User: What is the target?

Reply: It is methylmalonyl-CoA epimerase from Chloroflexota, or possibly one domain of it. The site is largely a surface of strands bearing hydrophobic side chains and histidines, bordered by helices and loops with many charged residues.

User: Here is the target sequence: MPFKIDHIAIVVENIEDALHVYRDALGLPLERIEDVPIEGVRTAFLPLPNGGGEIELVQPTQPDTGVAKFLRKRGEGIHHICLTVNDIEAAMRTLSARGLQVLEETPRLGAQGQKYVFIHPKSAHGVLLELYEKPE

And here is the starting minibinder: QPILSPSTLRKLRRLMDRVREEDGDEGKGFERFMLEYIEEFAEEDDDFIDELIDEFEDLFEDLQYLFKRRERRR

Predicted complex (target, then binder):
């Protein structure tokens, strides 16, 4: 059951400050920045080489949103890790049989029909894992 | 099932109402999982259950951001 990293999302107080680490020191290219005012976030996307997924720096832009509360309660840090799978229903069955707490009974659907589910952080040593289906 | 204080029961009810209001039918999995998890720890005291509810609230906040991200057209 091969997993690949789709992205690692990191909550930061300020994207420009974080770019000193991720773009300038580590040398990751900044592909784009997206502003999403309705969700109160700004996200910078930095691809890893050789198709290794991407770093996403997520900055809250409004108070009292989920990301703003994350930053206030827990500080800067990893919000979640998203892994891709080829067959999400098979992964859900396998991981549940192995004792992981998959939160959904059936995959959720994104706006373009993308299938995804989450694994409870207590099953993953405090990390919120997202599984995202990407057909080969 | 544990005997929870009125304040802990109110907190649980508020979170369940919030999940249903914000996530609708898709939130039923989270609600069922939370209730099953709390029931698994039914012999713990009220303070422990209160803290579990706080942890589920934090998880729900994280998930709401992710649900909305996946629902955006882009």
């Amino acid at each position: 059951m091969p997993f690949k990293i789709d992205h690692i999302a990191i909550v930061v107080e300020n994207i420009e400050d974080a770019l000193h680490v991720y773009r300038d020191a580590l040398g990751l290219p900044l592909e784009r920045i997206e502003d999403v005012p309705i969700e109160g976030v700004r996200t910078a996307f930095l691809p890893l080489p050789n198709g290794g997924g991407e770093i996403e720096l997520v900055q809250p832009t409004q108070p009292d949103t989920g990301v703003a509360k994350f930053l206030r309660k827990r500080g800067e840090g990893i919000h979640h890790i998203c892994l891709t799978v080829n067959d999400i229903e098979a992964a859900m069955r396998t991981l549940s049989a192995r004792g992981l707490q998959v939160l959904e009974e059936t995959p959720r659907l994104g706006a373009q029909g993308q299938k995804y589910v989450f694994i409870h952080p207590k099953s993953a040593h405090g990390v919120l894992l997202e599984l995202y289906e990407k057909p080969e | 099932q544990p005997i929870l204080s009125p304040s802990t029961l109110r907190k649980l009810r508020r979170l369940m109402d919030r999940v249903r209001e914000e996530d609708g039918d898709e939130g039923k999995g989270f609600e069922r999982f939370m209730l099953e998890y709390i029931e698994e720890f039914a012999e713990e005291d009220d303070d422990f259950i209160d803290e579990l509810i706080d942890e589920f609230e934090d998880l729900f906040e994280d998930l709401q951001y992710l649900f909305k991200r996946r629902e955006r057209r882009r």

How do they meet?

Reply: Mainly through the binder's third helix, with help from the first two. All structures and outcomes here are computed, with no affinity measurements behind them. Each design is compared with the reference, the best so far, which is initially this starting sequence.

User: Is predicted binding gained or reduced with the binder replacements Leu59→Tyr and Leu66→Asp together?

Reply: Greatly reduced, and no reliable pose emerges. In the reference, Leu59 rests against the target's His120, Pro121 and Leu128, and Leu66 against its His79, His80, Phe118 and Leu128. Tyrosine may crowd the first patch, and aspartate may be costly to bury in the second, but their effects cannot be separated.

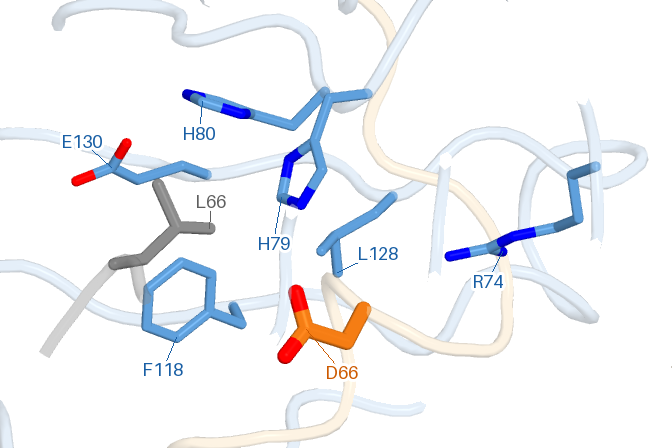
Leu66→Asp is overlaid on the reference pose near target His79, His80, Phe118 and Leu128, with the old side chain gray, the new one orange and target residues blue. The close-ups each come from a single predicted structure, whose polar contacts are dashed; only those that persist from model to model count as bonds in the text.

User: Would Phe30→Val tighten or loosen the modelled grip on the target?

Reply: Neither, likely. Phe30, in the second helix, only grazes the target's Leu103, and valine only grazes its Arg108. Binder Glu26 loses its salt bridge to Arg108 without evident cost. Position 30 seems peripheral, and the reference stands.

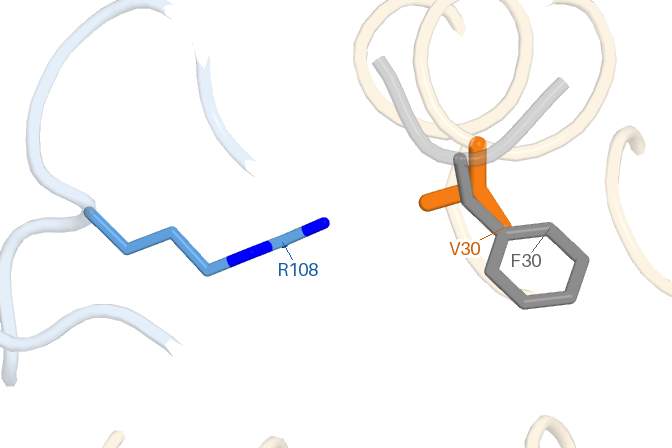
Phe30→Val is shown with target Arg108.

User: True or false: Arg69→Gln would boost the binder's predicted affinity.

Reply: False; it stays level. Arg69, in the third helix, hydrogen-bonds to the target's His7 and forms a salt bridge with its Glu56, whereas glutamine just brushes Glu39 and Glu56. Exposed polar contacts may do little more than repay the cost of shedding water. The replacement is not kept.

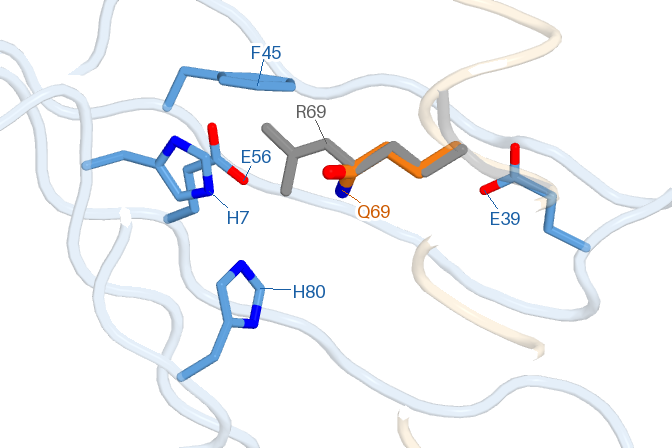
Arg69→Gln is shown with target residues including His7, Glu39 and Glu56.

User: Is computed binding gained or reduced with Phe33→Gln plus Arg70→Val?

Reply: Sharply reduced, with no dependable pose. Phe33, in the second helix, lies against the target's Gln101, Leu103 and His120. Arg70, late in the third, meets the target's Tyr116 and Tyr132, pairs with Glu130 and makes a backbone hydrogen bond to Ala111. Glutamine removes an aromatic surface and valine removes reach and polarity; either or both could be responsible.

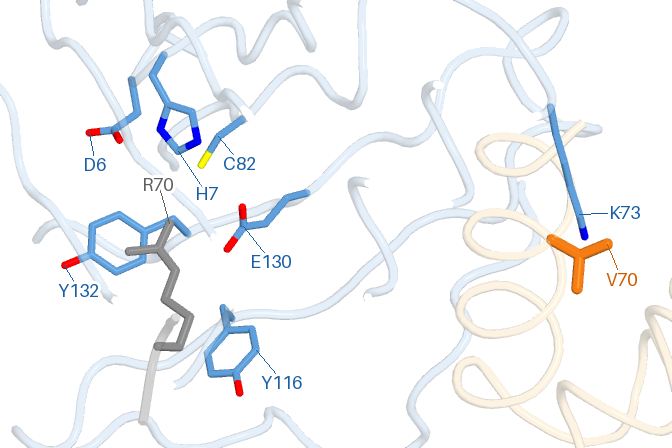
Arg70→Val is overlaid on the reference pose near target Tyr116, Glu130 and Tyr132.

User: Would Asp62→Tyr tighten or loosen the predicted grip?

Reply: Loosen it, and the pose becomes uncertain. Asp62, midway along the third helix, forms a salt bridge with the target's Arg74 and sits against its His79. A large neutral ring cannot supply that charge pairing and may not fit, so the reference keeps aspartate.

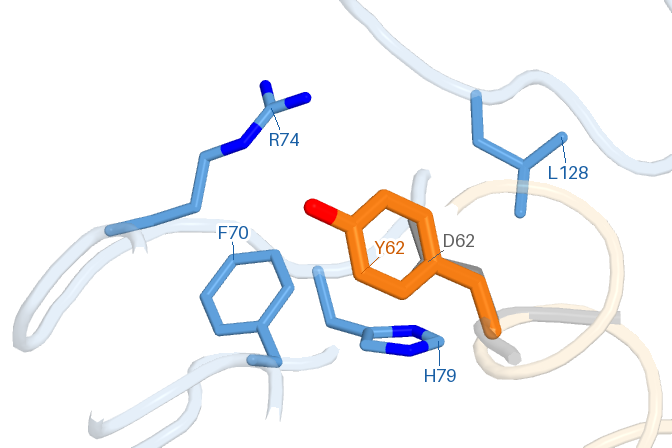
Asp62→Tyr is shown with target Phe70, Arg74, His79 and Leu128.

User: True or false: Glu71→Asp would raise the computed affinity.

Reply: False; it holds steady. Glu71, at the end of the third helix, skims the target's Ala111, and aspartate skims Leu109, Gly110 and Ala111. Neither acid engages firmly, which probably makes length unimportant. The starting sequence remains the reference.

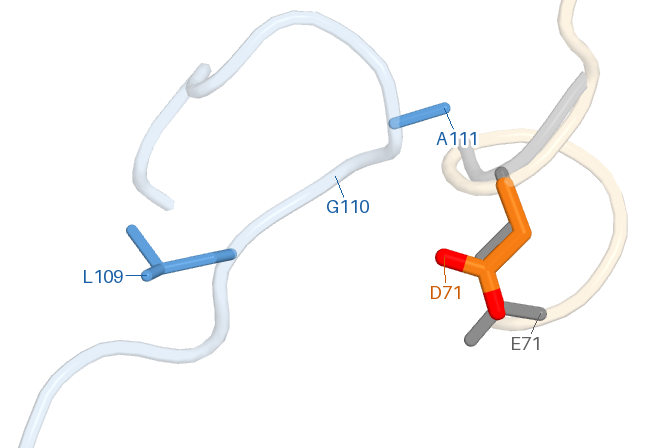
Glu71→Asp is shown beside target Leu109, Gly110 and Ala111.

User: Is predicted binding gained or reduced with Phe67→Tyr?

Reply: Gained. Both rings lie against the target's Arg108 and Phe118, so tyrosine preserves the packing while adding a hydroxyl near a polar edge. Elsewhere, binder Glu61 settles against target Lys69, and binder Asp62 gains a hydrogen bond to target His79. The benefit may therefore come from a subtle reseating of the third helix. This design becomes the reference.

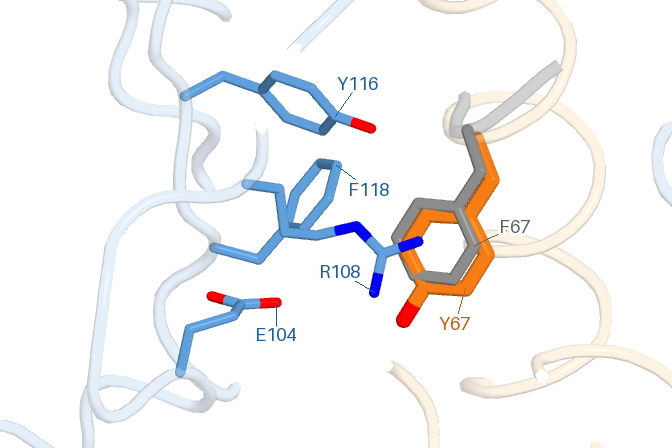
Phe67→Tyr is shown with target Glu104, Arg108, Tyr116 and Phe118.

User: Would Leu66→Ile together with Arg70→His tighten or loosen the modelled grip?

Reply: Tighten it. Isoleucine keeps leucine's contacts with the target's His79, His80 and Phe118. Histidine keeps arginine's backbone bond to Ala111 and its packing on Tyr116 and Tyr132, exchanges the Glu130 salt bridge for a hydrogen bond, and adds hydrogen bonding to Gln114. Binder Tyr65 also reaches target Val58, and binder Tyr67 now hydrogen-bonds to Arg108.

A compact polar ring plausibly suits this tyrosine-lined spot, but neither replacement appears alone, so the credit belongs to the pair. Both enter the reference.

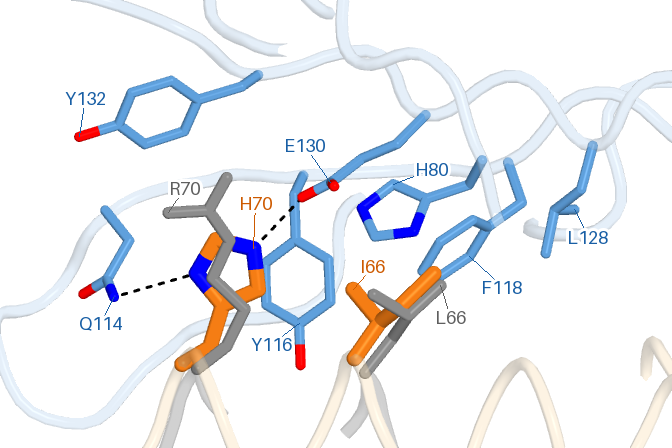
Arg70→His and Leu66→Ile are shown with target residues including His80, Gln114, Tyr116, Phe118 and Glu130.

User: True or false: Arg72→His would boost predicted affinity.

Reply: False; it is essentially unchanged. Arg72, in the binder's tail, touches the target's Val36 and forms a salt bridge with Glu39. Histidine leans on Ile38 instead, while binder Arg73 takes over the bridge. That compensation may explain the tolerance. The reference retains Arg72.

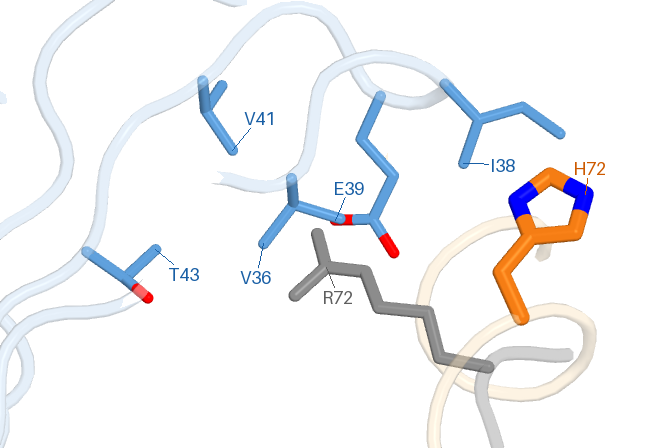
Arg72→His is shown with target residues including Val36, Ile38 and Glu39.

User: Is modelled binding gained or reduced with Phe56→Tyr?

Reply: Gained. In the current reference, Phe56 of the third helix makes only glancing contact with the target's His120. Tyrosine both packs against that histidine and hydrogen-bonds to it, so the hydroxyl appears to bring a polar partner within reach. Tyr56 joins the reference.

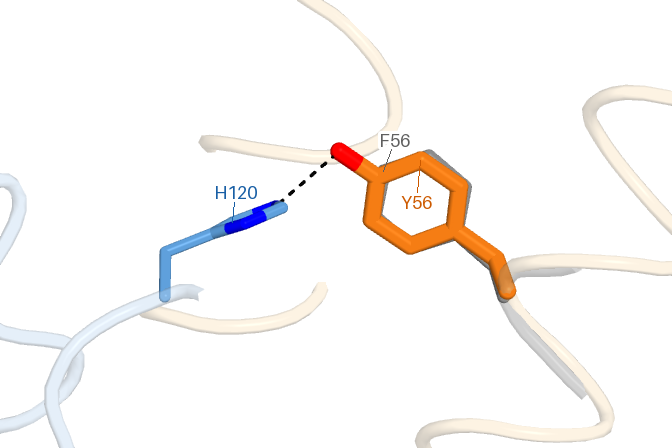
Phe56→Tyr is shown with target His120.

User: Would Tyr65→Phe tighten or loosen the computed grip?

Reply: Probably neither. Both rings sit against the target's Val41, Val58, Val67 and His79, suggesting that this mostly hydrophobic patch has little use for the hydroxyl. Nearby, binder Lys68 replaces Arg72 as the salt-bridge partner of target Glu39. The reference keeps tyrosine.

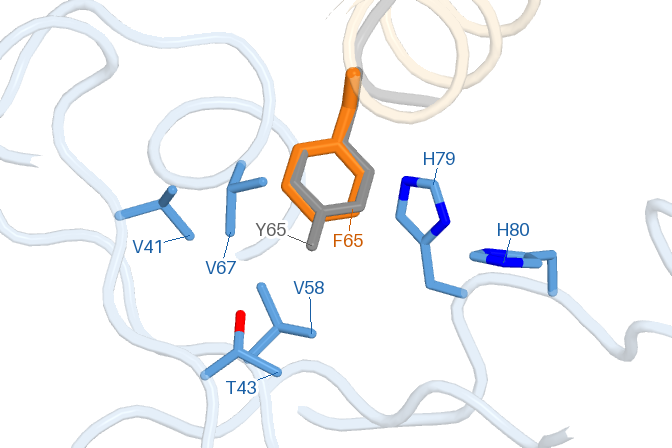
Tyr65→Phe is shown with target residues including Val41, Val58, Val67 and His79.

User: True or false: Glu61→Asp would increase predicted affinity.

Reply: False; it stays level. Either acid at this third-helix position forms a salt bridge with the target's Lys69, whose flexible side chain can presumably accommodate the shorter partner. Glu61 stays.

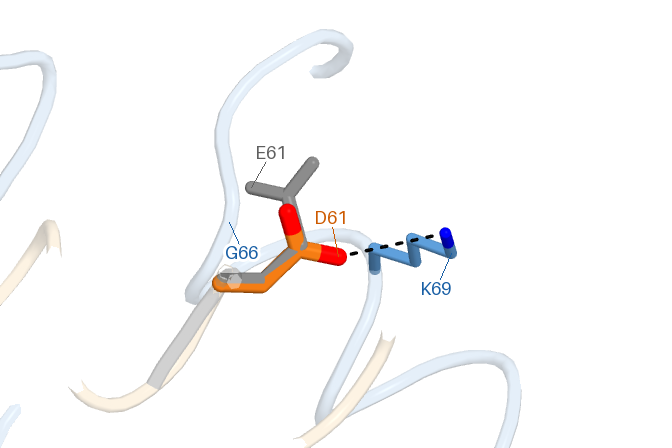
Glu61→Asp is shown with target Gly66 and Lys69.

User: Is computed binding gained or reduced with Arg72→Asn?

Reply: Neither; it's about the same. Asparagine gives up the Val36 contact and Glu39 salt bridge, resting on the target's Ile38 and Glu39 instead. Binder Tyr65 loses touch with target Val58, but binder Arg74 also leaves the like-charged target Arg32. As with histidine, the tail seems able to rearrange at little net cost. The reference is unchanged.

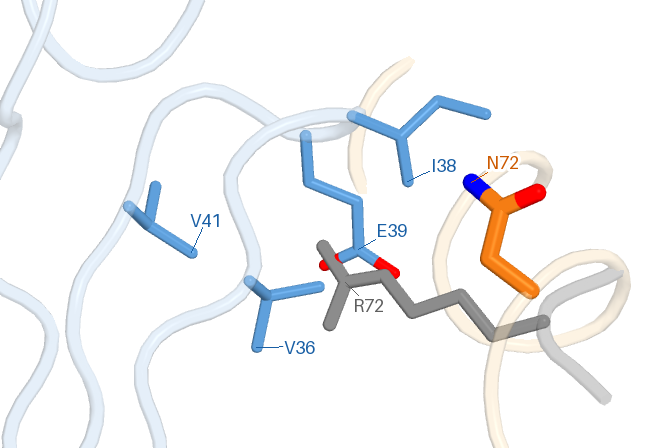
Arg72→Asn is shown with target Val36, Ile38, Glu39 and Val41.

User: Would Tyr65→Arg tighten or loosen the predicted grip?

Reply: Loosen it severely, leaving no trustworthy pose. Tyrosine covers the target's Val41, Val58 and Val67 beside His79. Arginine offers a flexible chain with a charged tip, probably a poor match for valines that accept either aromatic ring. It is not carried forward.

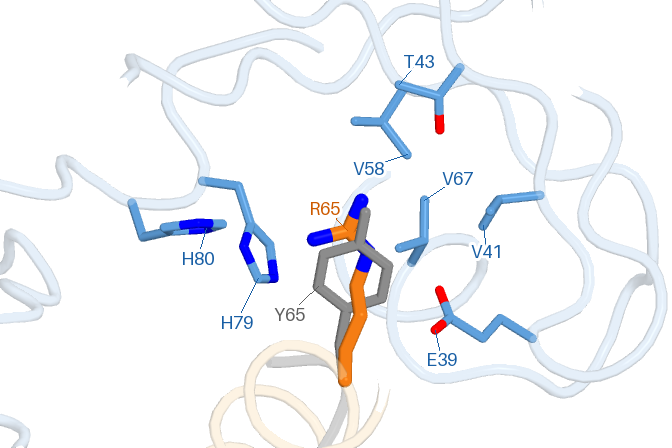
Tyr65→Arg is shown with target residues including Glu39, Val41, Val58, Val67 and His79.

User: True or false: Tyr65→Gln would boost the modelled affinity.

Reply: False; it drops steeply. Glutamine makes no lasting contact with the target, leaving the valine patch behind. Distant contacts go too, including those of binder Phe33 and Tyr56 with target His120. Since a neutral polar residue also fares badly, charge alone is unlikely to explain the arginine result. The ring seems to anchor the wider interface, and Tyr65 stays.

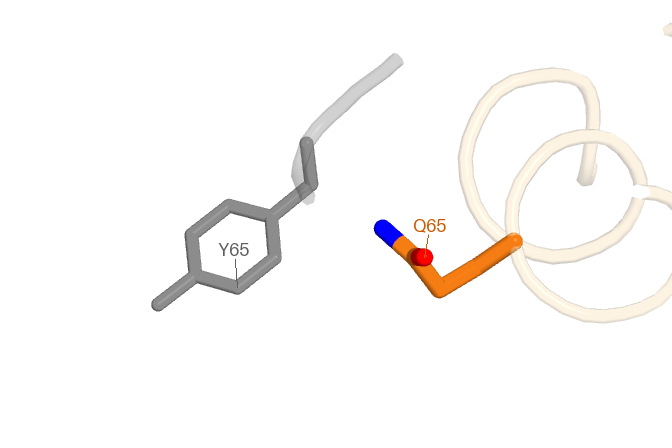
Tyr65→Gln is shown with the reference binder overlaid on the new pose, with no target residue near enough to draw.

User: Is predicted binding gained or reduced with Glu26→Trp?

Reply: Reduced. Glu26, in the second helix, holds the target's Arg108 through packing, a salt bridge and a backbone hydrogen bond. Tryptophan lies against Glu104 and Arg108 without those polar links, and binder Tyr67 loses its Arg108 hydrogen bond and Phe118 packing. Earlier designs shed individual Glu26 links harmlessly, so disruption by the bulky ring may matter more here. Glutamate stays.

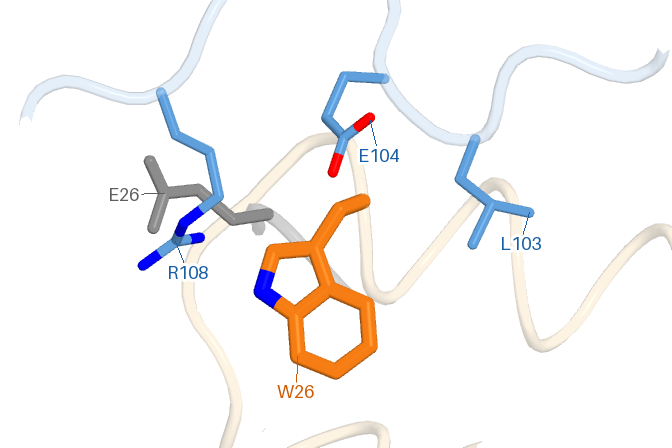
Glu26→Trp is shown with target Leu103, Glu104 and Arg108.

User: Would Glu55→Gln combined with Tyr65→Phe tighten or loosen the computed grip?

Reply: Loosen it greatly. Phe65 keeps tyrosine's contacts and is neutral on its own, which implicates Gln55 or the combination. Yet Glu55, in the third helix, has no persistent target contact in the reference, and glutamine merely brushes the target's Lys122. Binder Tyr37 loses Lys122, Glu26 its Arg108 salt bridge, and His70 a hydrogen bond to Gln114, while other contacts form. Removing negative charge near Lys122 may matter, but the contacts do not explain so large a drop. Neither replacement is kept.

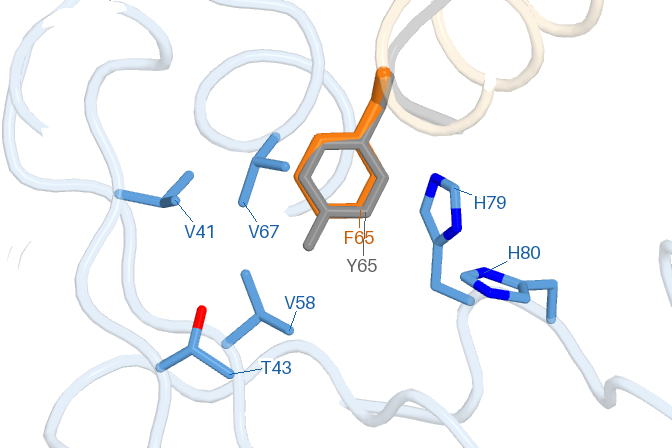
Tyr65→Phe is shown in this design with target residues including Val41, Val58, Val67 and His79.

User: Which design is best overall?

Reply: The one carrying Phe56→Tyr, Leu66→Ile, Phe67→Tyr and Arg70→His. It is predicted to bind far better than the start, with a confidently modelled interface.

Its sequence is: QPILSPSTLRKLRRLMDRVREEDGDEGKGFERFMLEYIEEFAEEDDDFIDELIDEYEDLFEDLQYIYKRHERRR

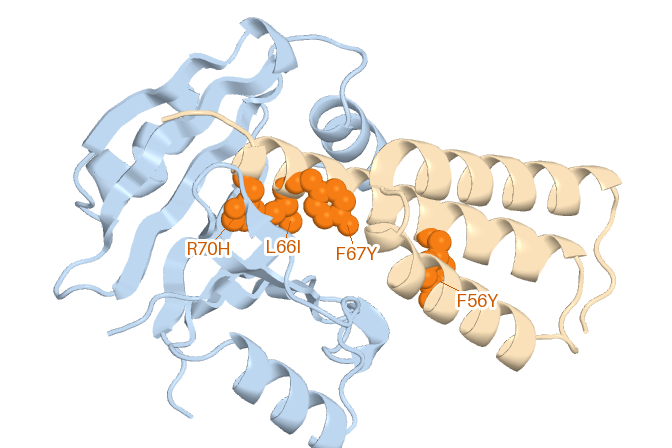
The final complex shows the target in pale blue and the binder in pale orange, with side chains that differ from the start as orange spheres.

User: What does this target want from a binder?

Reply: The predictions favor a helix with a hydrophobic face and well-placed polar groups. Binder position 65 needs an aromatic ring over the target's valines. Tyrosine is preferred to phenylalanine at 56, beside target His120, and at 67, beside target Arg108 and Phe118. Ile66 and His70 are favored as a pair, with the histidine bonding to target Gln114 and Glu130. Binder Phe33, Leu59 and Leu63 supply further packing, though their individual contributions are untested.

Around that core, the predictions favor keeping binder Asp62 opposite target Arg74, Glu26 opposite target Arg108 and, more tentatively, Glu55. Either acid serves at 61, and positions 30, 69, 71 and 72 tolerate the replacements tried. The changes to avoid are arginine or glutamine at 65, bulky rings at 26 or 62, and the pairs Tyr59 with Asp66, Gln33 with Val70, and Gln55 with Phe65.